The target is a flavin-nucleotide-binding protein from Coriobacteriia: MAVMPKEVQDAFNQMKNVVLATSTPDGVPNVDPMGMKKVIDAETVYISDQFFNKTLANLKENQKVAITFWGDEGAYQIHGTATYINEGEQFEELKAWVDGCFAAMGAPITAKGGVLVHVDELFTCLPGPNAGAKLA

The starting design is an 89-residue minibinder: GVEEFILEEMADFARKYTKEVGEPDPEDFIAAIQSKKTVKEIARRAAKKVVKANGLPADDDDPEFQELVKKLAKEVRQEIFRFFHNGNN

Predicted complex (target, then binder):
């Protein structure tokens, strides 16, 4: 269990995309960029599902994931454990947020579900003497 | 700022698209908004807002304006990618 520093939480929220890595149970990797996402709390992030295909199939059979994101604010990797949700009060609140974003721009898109990622480990991806170092 | 102008022009496209189509299919909408022609037109309209905000005229034949349109087209693609691409293979 890892607690993200505030600067990492802010970086996650500010970046336009993060990259989510999933895999089959026997290790066939899949990576996709994700745009509709936000921090839930210091230990949890959320990525909304509008168009998941291979990602959804993997998440049903393997909850171990990684997320990487980078920009002017830093570069990071999360190792996490995923919980896919598509019902319940928390999901409905998150769906309302996502659907509201699409409705505000007039896009005919709605959320089907989403994934809560509990942060297990956090790493820097910046080069330098601490390259790859665990931050939490 | 620039991002705001881009988002406004994306929304304008979406409203016009929905008015013309009536009941837009999400995949057809995504294909339309990410087309090279649409991306360029959104970028051009946002670029006009940028130059007007700086007190400058928009001139499609001006090389500096053309370069701004190319720069903003990259940003338009990033916004489209942000909203409409996530795990779809």

The site on the target combines a hydrophobic patch (Phe51, Phe102, Met105, Ala107, Pro108, Ile109), a charged Lys16, and stretches around Pro33 and Ser48. The binder meets it with helices 1, 2 and 4 and its C-terminal tail. All structures and effects on binding here are computed, not measured. Residues below are the binder's unless marked as the target's.

## Mutant 1

What happens with Arg82 to Phe and Phe84 to Tyr, both in helix 4?

Computed binding goes up, and this becomes the running best. Phe82 keeps arginine's packing against target Lys16 and Gly35 without its positive charge, plausibly relieving repulsion. Tyr84 stays on the hydrophobic patch but leaves target Met105. Neither edit can be credited alone.

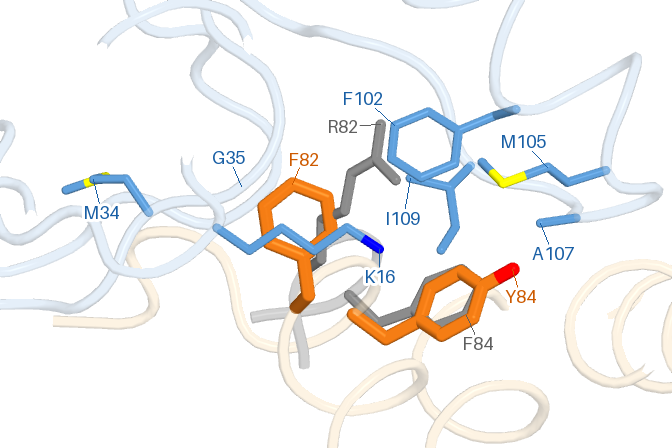
Arg82 to Phe and Phe84 to Tyr near target Lys16 and Phe102, with old side chains gray, new ones orange and target residues blue. These views use one predicted model apiece and draw its polar contacts as dashes; the text counts only contacts that most of the models share.

## Mutant 2

What do Gln78 to Met and His85 to Ala do?

They are predicted to be advantageous and are carried forward. Position 78 has no lasting target contact either way. In the tail, Ala85 still touches target Pro33 and adds a backbone hydrogen bond with target Gly35, perhaps because a small side chain allows a closer approach. Leu7 also gains contact with target Met105.

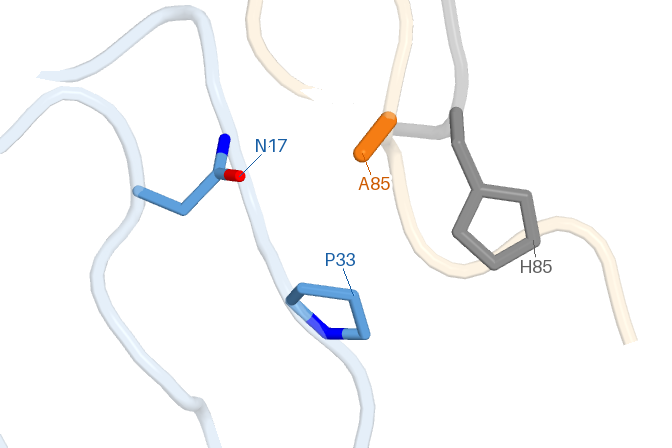
His85 to Ala beside target Asn17 and Pro33.

## Mutant 3

How do Leu7 to His and Tyr84 to Phe fare?

The predicted effect is negative. The more polar His7 loses target Met105, while Phe84 regains it. Arg15 also loses its hydrogen bond to the backbone of target Ala104.

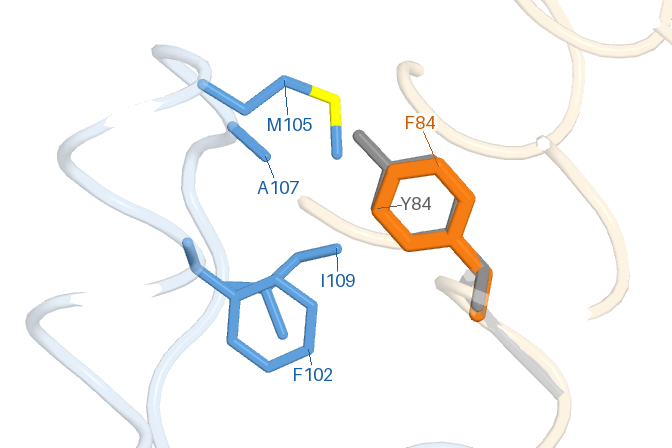
Tyr84 to Phe among target Phe102, Met105, Ala107 and Ile109.

## Mutant 4

What about Pro26 to Phe with Phe82 to Gln?

The pair is predicted to be tolerated, with about equal binding, so the running best stays. Phe26 reaches beyond target Phe51 to target Pro108, Ile109 and Thr110, without evident benefit. Gln82 keeps phenylalanine's contacts, suggesting that position 82 need not be aromatic.

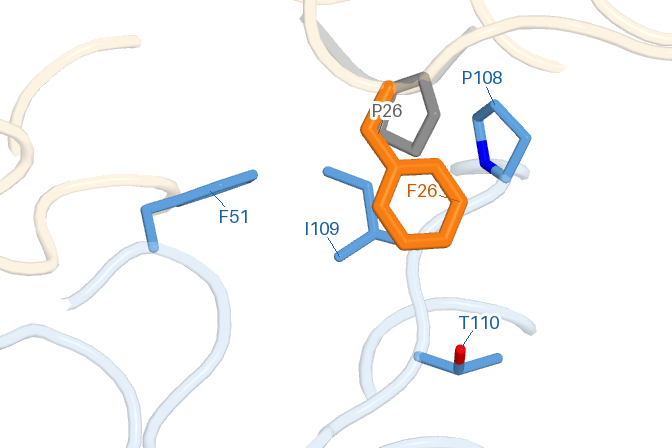
Pro26 to Phe with target Phe51, Pro108, Ile109 and Thr110.

## Mutant 5

What follows from Ile30 to Tyr and Glu79 to Asp?

Computed binding goes down sharply. In helix 2, Ile30 rests against target Phe51 and Ile109, whereas the bulkier tyrosine holds neither. Asp79, one carbon shorter than glutamate, loses the salt bridge to target Lys16.

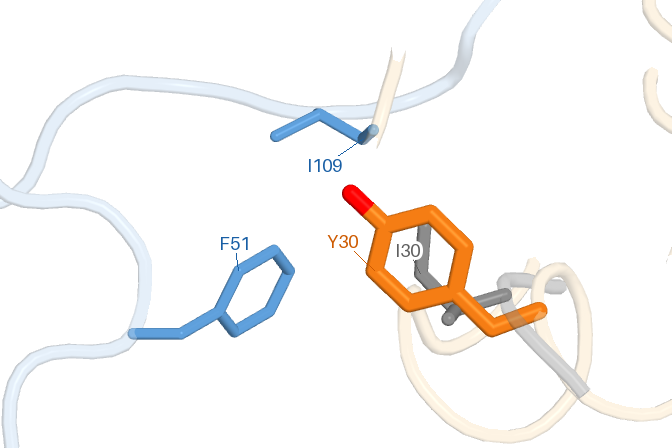
Ile30 to Tyr near target Phe51 and Ile109.

## Mutant 6

How does the binder take Phe29 to Tyr and Phe81 to Ile?

It is far less likely to bind, by the model. Tyr29 retains the contacts with target residues 107 to 109. Ile81, however, loses the ring's contact with target Pro33, and Gly87 loses its backbone bond to that proline, so the trouble may lie there.

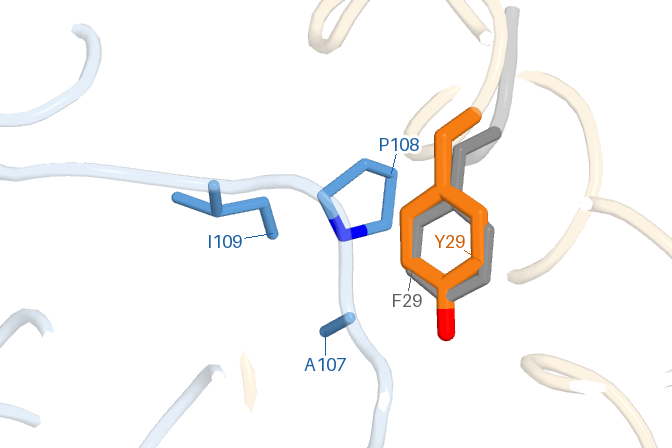
Phe29 to Tyr beside target Ala107, Pro108 and Ile109.

## Mutant 7

What comes of Pro24 to Leu and Tyr84 to Ile?

They are predicted to be very damaging. Leu24 still meets target Pro108, but Ile84 only grazes the patch where tyrosine lies against target Phe102, Ala107 and Ile109. A short, branched side chain probably cannot fill the ring's place.

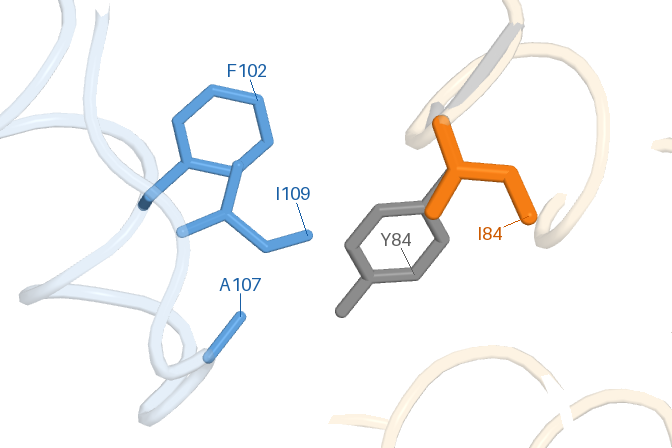
Tyr84 to Ile with target Phe102, Ala107 and Ile109.

## Mutant 8

What do Leu7 to Val and Met10 to Ile do in helix 1?

The predicted effect is strongly negative. Both positions lose target Met105. The replacements remain hydrophobic, but their shorter reach and lower helix preference may suit this spot poorly.

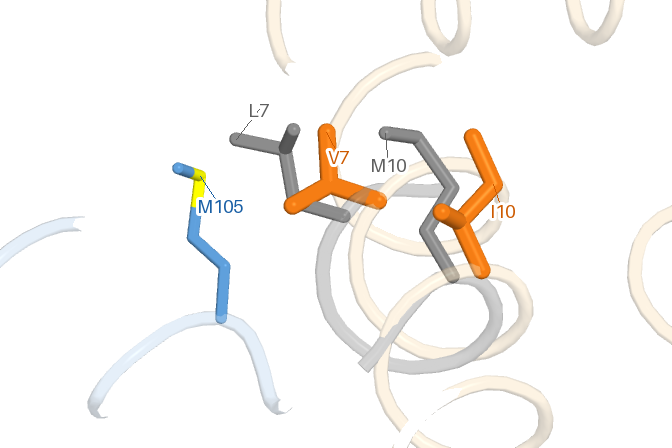
Leu7 to Val and Met10 to Ile near target Met105.

## Mutant 9

What about Thr18 to Leu with Gly87 to Leu?

Binding is far less likely, by the model, which cannot place this mutant reliably. In the running best, Thr18 only brushes the target, while Gly87 shares a backbone hydrogen bond with target Pro33. Leucine might crowd the tail, but no dependable contacts confirm this.

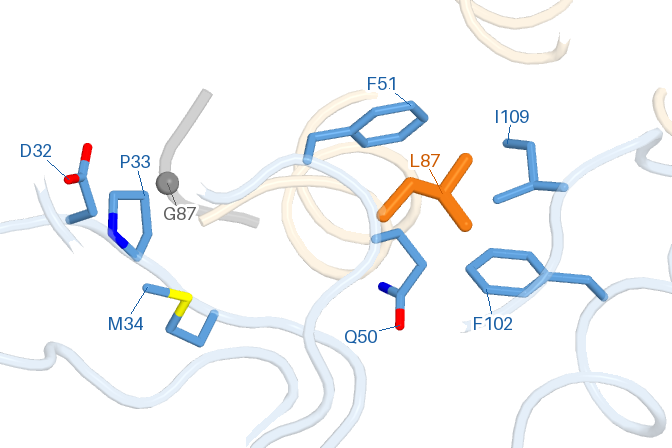
Gly87 to Leu, laid onto the running best's pose, near target Pro33, Gln50 and Phe51.

## Mutant 10

How do Arg15 to Phe and Ile30 to Tyr fare?

Computed binding drops steeply. Phe15 trades arginine's hydrogen bond to target Ala104 for packing against target Met105 and Gly106. Tyr30 again loses target Phe51 and Ile109, making it a suspect, though it is never tested alone.

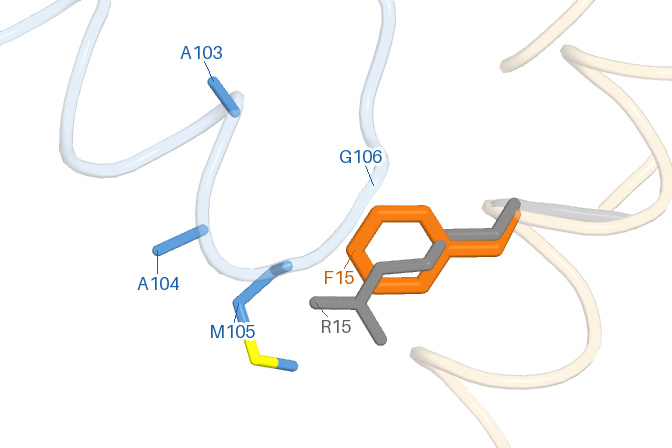
Arg15 to Phe beside target Ala104, Met105 and Gly106.

## Mutant 11

What happens with Pro26 to Asp and Gly87 to His?

The pair is predicted to be highly damaging. Position 26 shifts from target Phe51 to target Ile109, bringing a charge against hydrophobic surface. His87 touches target Phe51, but positions 85 and 87 lose their backbone bonds to the target, suggesting a displaced tail.

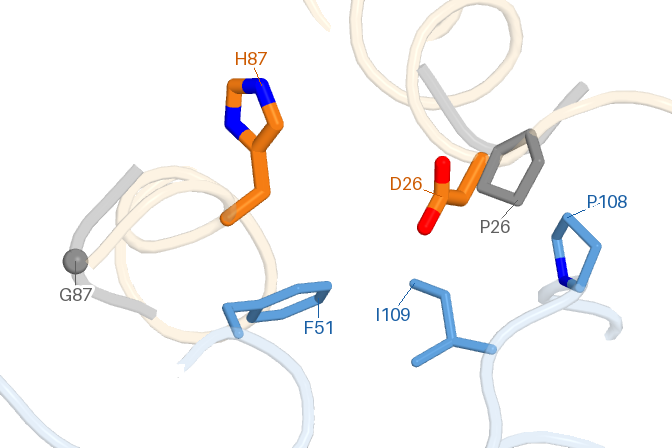
Gly87 to His and Pro26 to Asp near target Phe51 and Ile109, with the old binder laid onto the new pose.

## Mutant 12

What follows from Tyr84 to Phe and Asn86 to Asp?

Computed binding goes down. Asn86 hydrogen-bonds to the target backbone at Pro33, Ser48, Gln50 and Phe51. Asp86 loses the bonds to target Pro33 and Ser48 and sits near target Asp49, which probably repels it. Phe84 again gains target Met105 as Leu7 loses it.

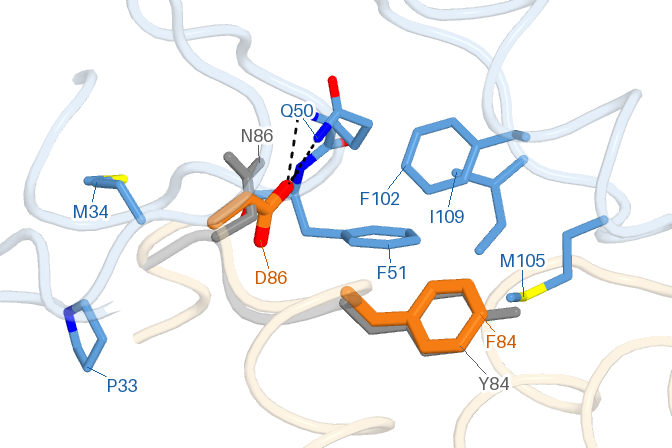
Asn86 to Asp and Tyr84 to Phe with target Pro33, Gln50, Phe51 and Phe102.

## Mutant 13

What comes of Phe82 to Val and Asn86 to Ile?

The predicted effect is large and negative. Val82 keeps target Lys16 but loses target Asn17. Ile86 lies against target Asn17, Pro33 and Met34, apparently a poor exchange for asparagine's hydrogen bonds. Ile30 also leaves the hydrophobic patch.

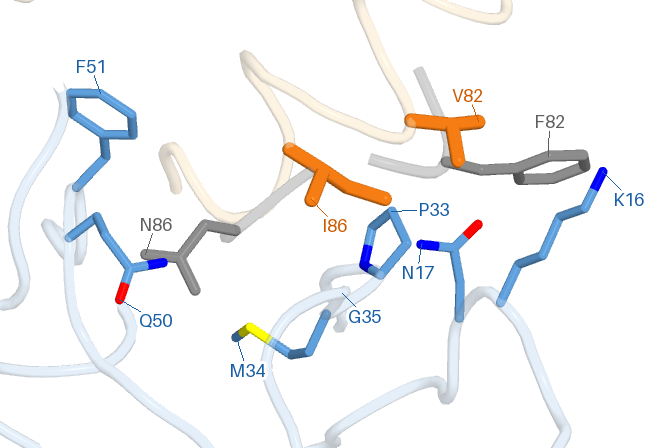
Asn86 to Ile and Phe82 to Val near target Lys16, Asn17, Pro33 and Met34.

## Mutant 14

What do Asn86 to Leu and Asn89 to Asp do in the tail?

They are predicted to be damaging. Leu86, like isoleucine, forfeits asparagine's hydrogen bonds. Asp89 gives up a bond to target Asp32 but gains others to target Asn30, Asn53 and Thr55, which may partly offset the loss.

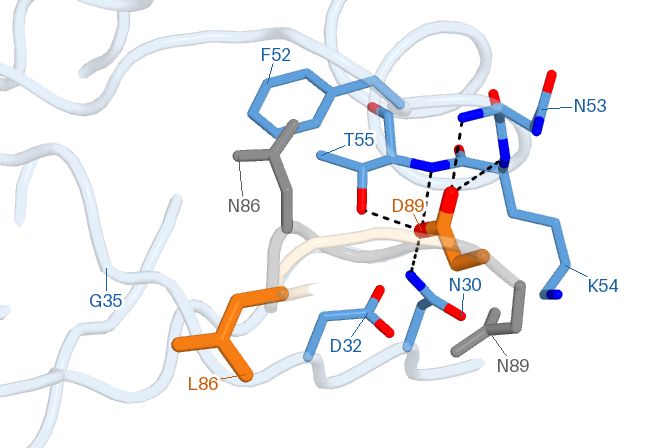
Asn89 to Asp and Asn86 to Leu with target Asn30, Asp32 and Asn53 to Thr55.

## Mutant 15

How does the binder take Phe29 to Ile and Phe83 to Trp?

It is much less likely to bind, by the model, and no trustworthy complex emerges. Phe29 ordinarily covers target residues 107 to 109, and Phe83 nestles among target Met36, Phe102 and Met105. Tryptophan may be too large or isoleucine too small, but the cause is unresolved.

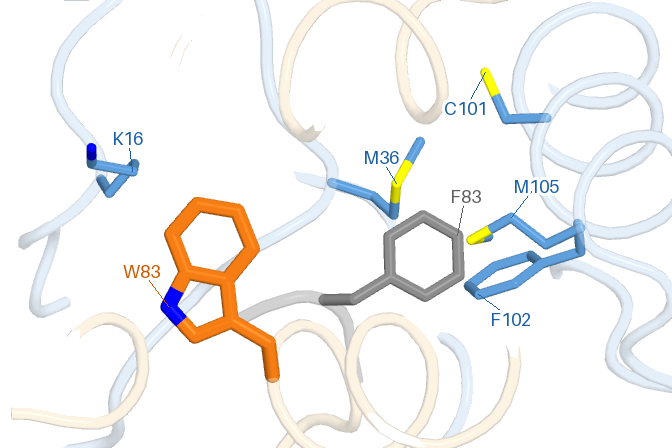
Phe83 to Trp among target Met36, Phe102 and Met105.

## Mutant 16

What about Ala14 to Ile with Asn88 to Tyr?

Computed binding falls a long way. Ile14 still touches target Gly106, and Tyr88 keeps target Phe51 while its backbone bonds to target Asp32. Leu7 and Ala11 lose target Met105, so added bulk at position 14 may nudge helix 1 away.

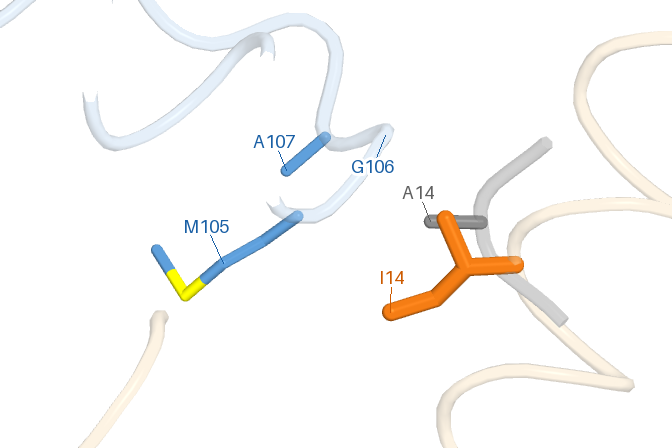
Ala14 to Ile beside target Met105, Gly106 and Ala107.

## Mutant 17

How do Ile30 to Leu and Asn89 to Glu fare?

The predicted effect is positive, and both edits are kept. Leu30 preserves the packing against target Phe51 and Ile109. Glu89 exchanges a hydrogen bond to target Asp32 for bonds to target Asn30, Thr55 and the backbone of target residues 53 to 55. These may outweigh repulsion from target Asp32, though neither edit is isolated.

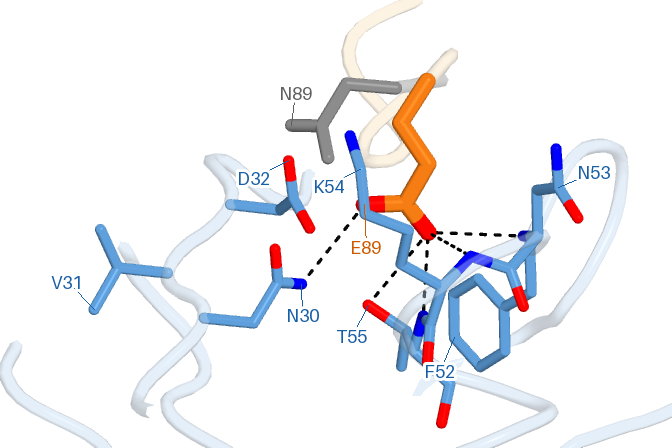
Asn89 to Glu with target Asn30, Asp32 and Asn53 to Thr55.

## The resulting design

Mutant 17 is the overall best, with far better predicted binding than the start. It carries Ile30 to Leu, Gln78 to Met, Arg82 to Phe, Phe84 to Tyr, His85 to Ala and Asn89 to Glu: GVEEFILEEMADFARKYTKEVGEPDPEDFLAAIQSKKTVKEIARRAAKKVVKANGLPADDDDPEFQELVKKLAKEVRMEIFFFYANGNE

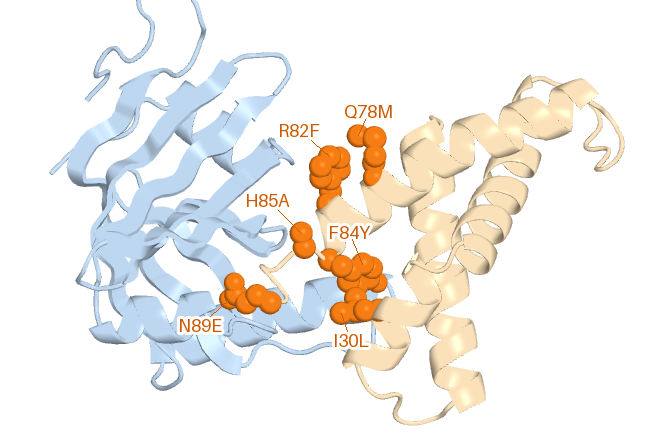
The whole final complex, with the target pale blue, the binder pale orange and side chains that differ from the start as orange spheres.

What does this target want from a binder?

On the hydrophobic patch, the predictions favor aromatic rings at binder positions 29, 83 and 84 and an aliphatic side chain at 30. Near target Met105 and Gly106 they favor long nonpolar Leu7 and Met10 and a small Ala14. Beside target Lys16, they favor Glu79 and an uncharged residue at 82.

Toward the C-terminus, they favor Phe81 against target Pro33, small Ala85 and Gly87 for backbone pairing, and Asn86 and Glu89 for hydrogen bonds.

With the caution that every edit comes paired, they argue against shorter side chains at 7, 10, 79 and 84, extra bulk at 14, 30, 83 and 87, and an acidic or hydrophobic residue at 86.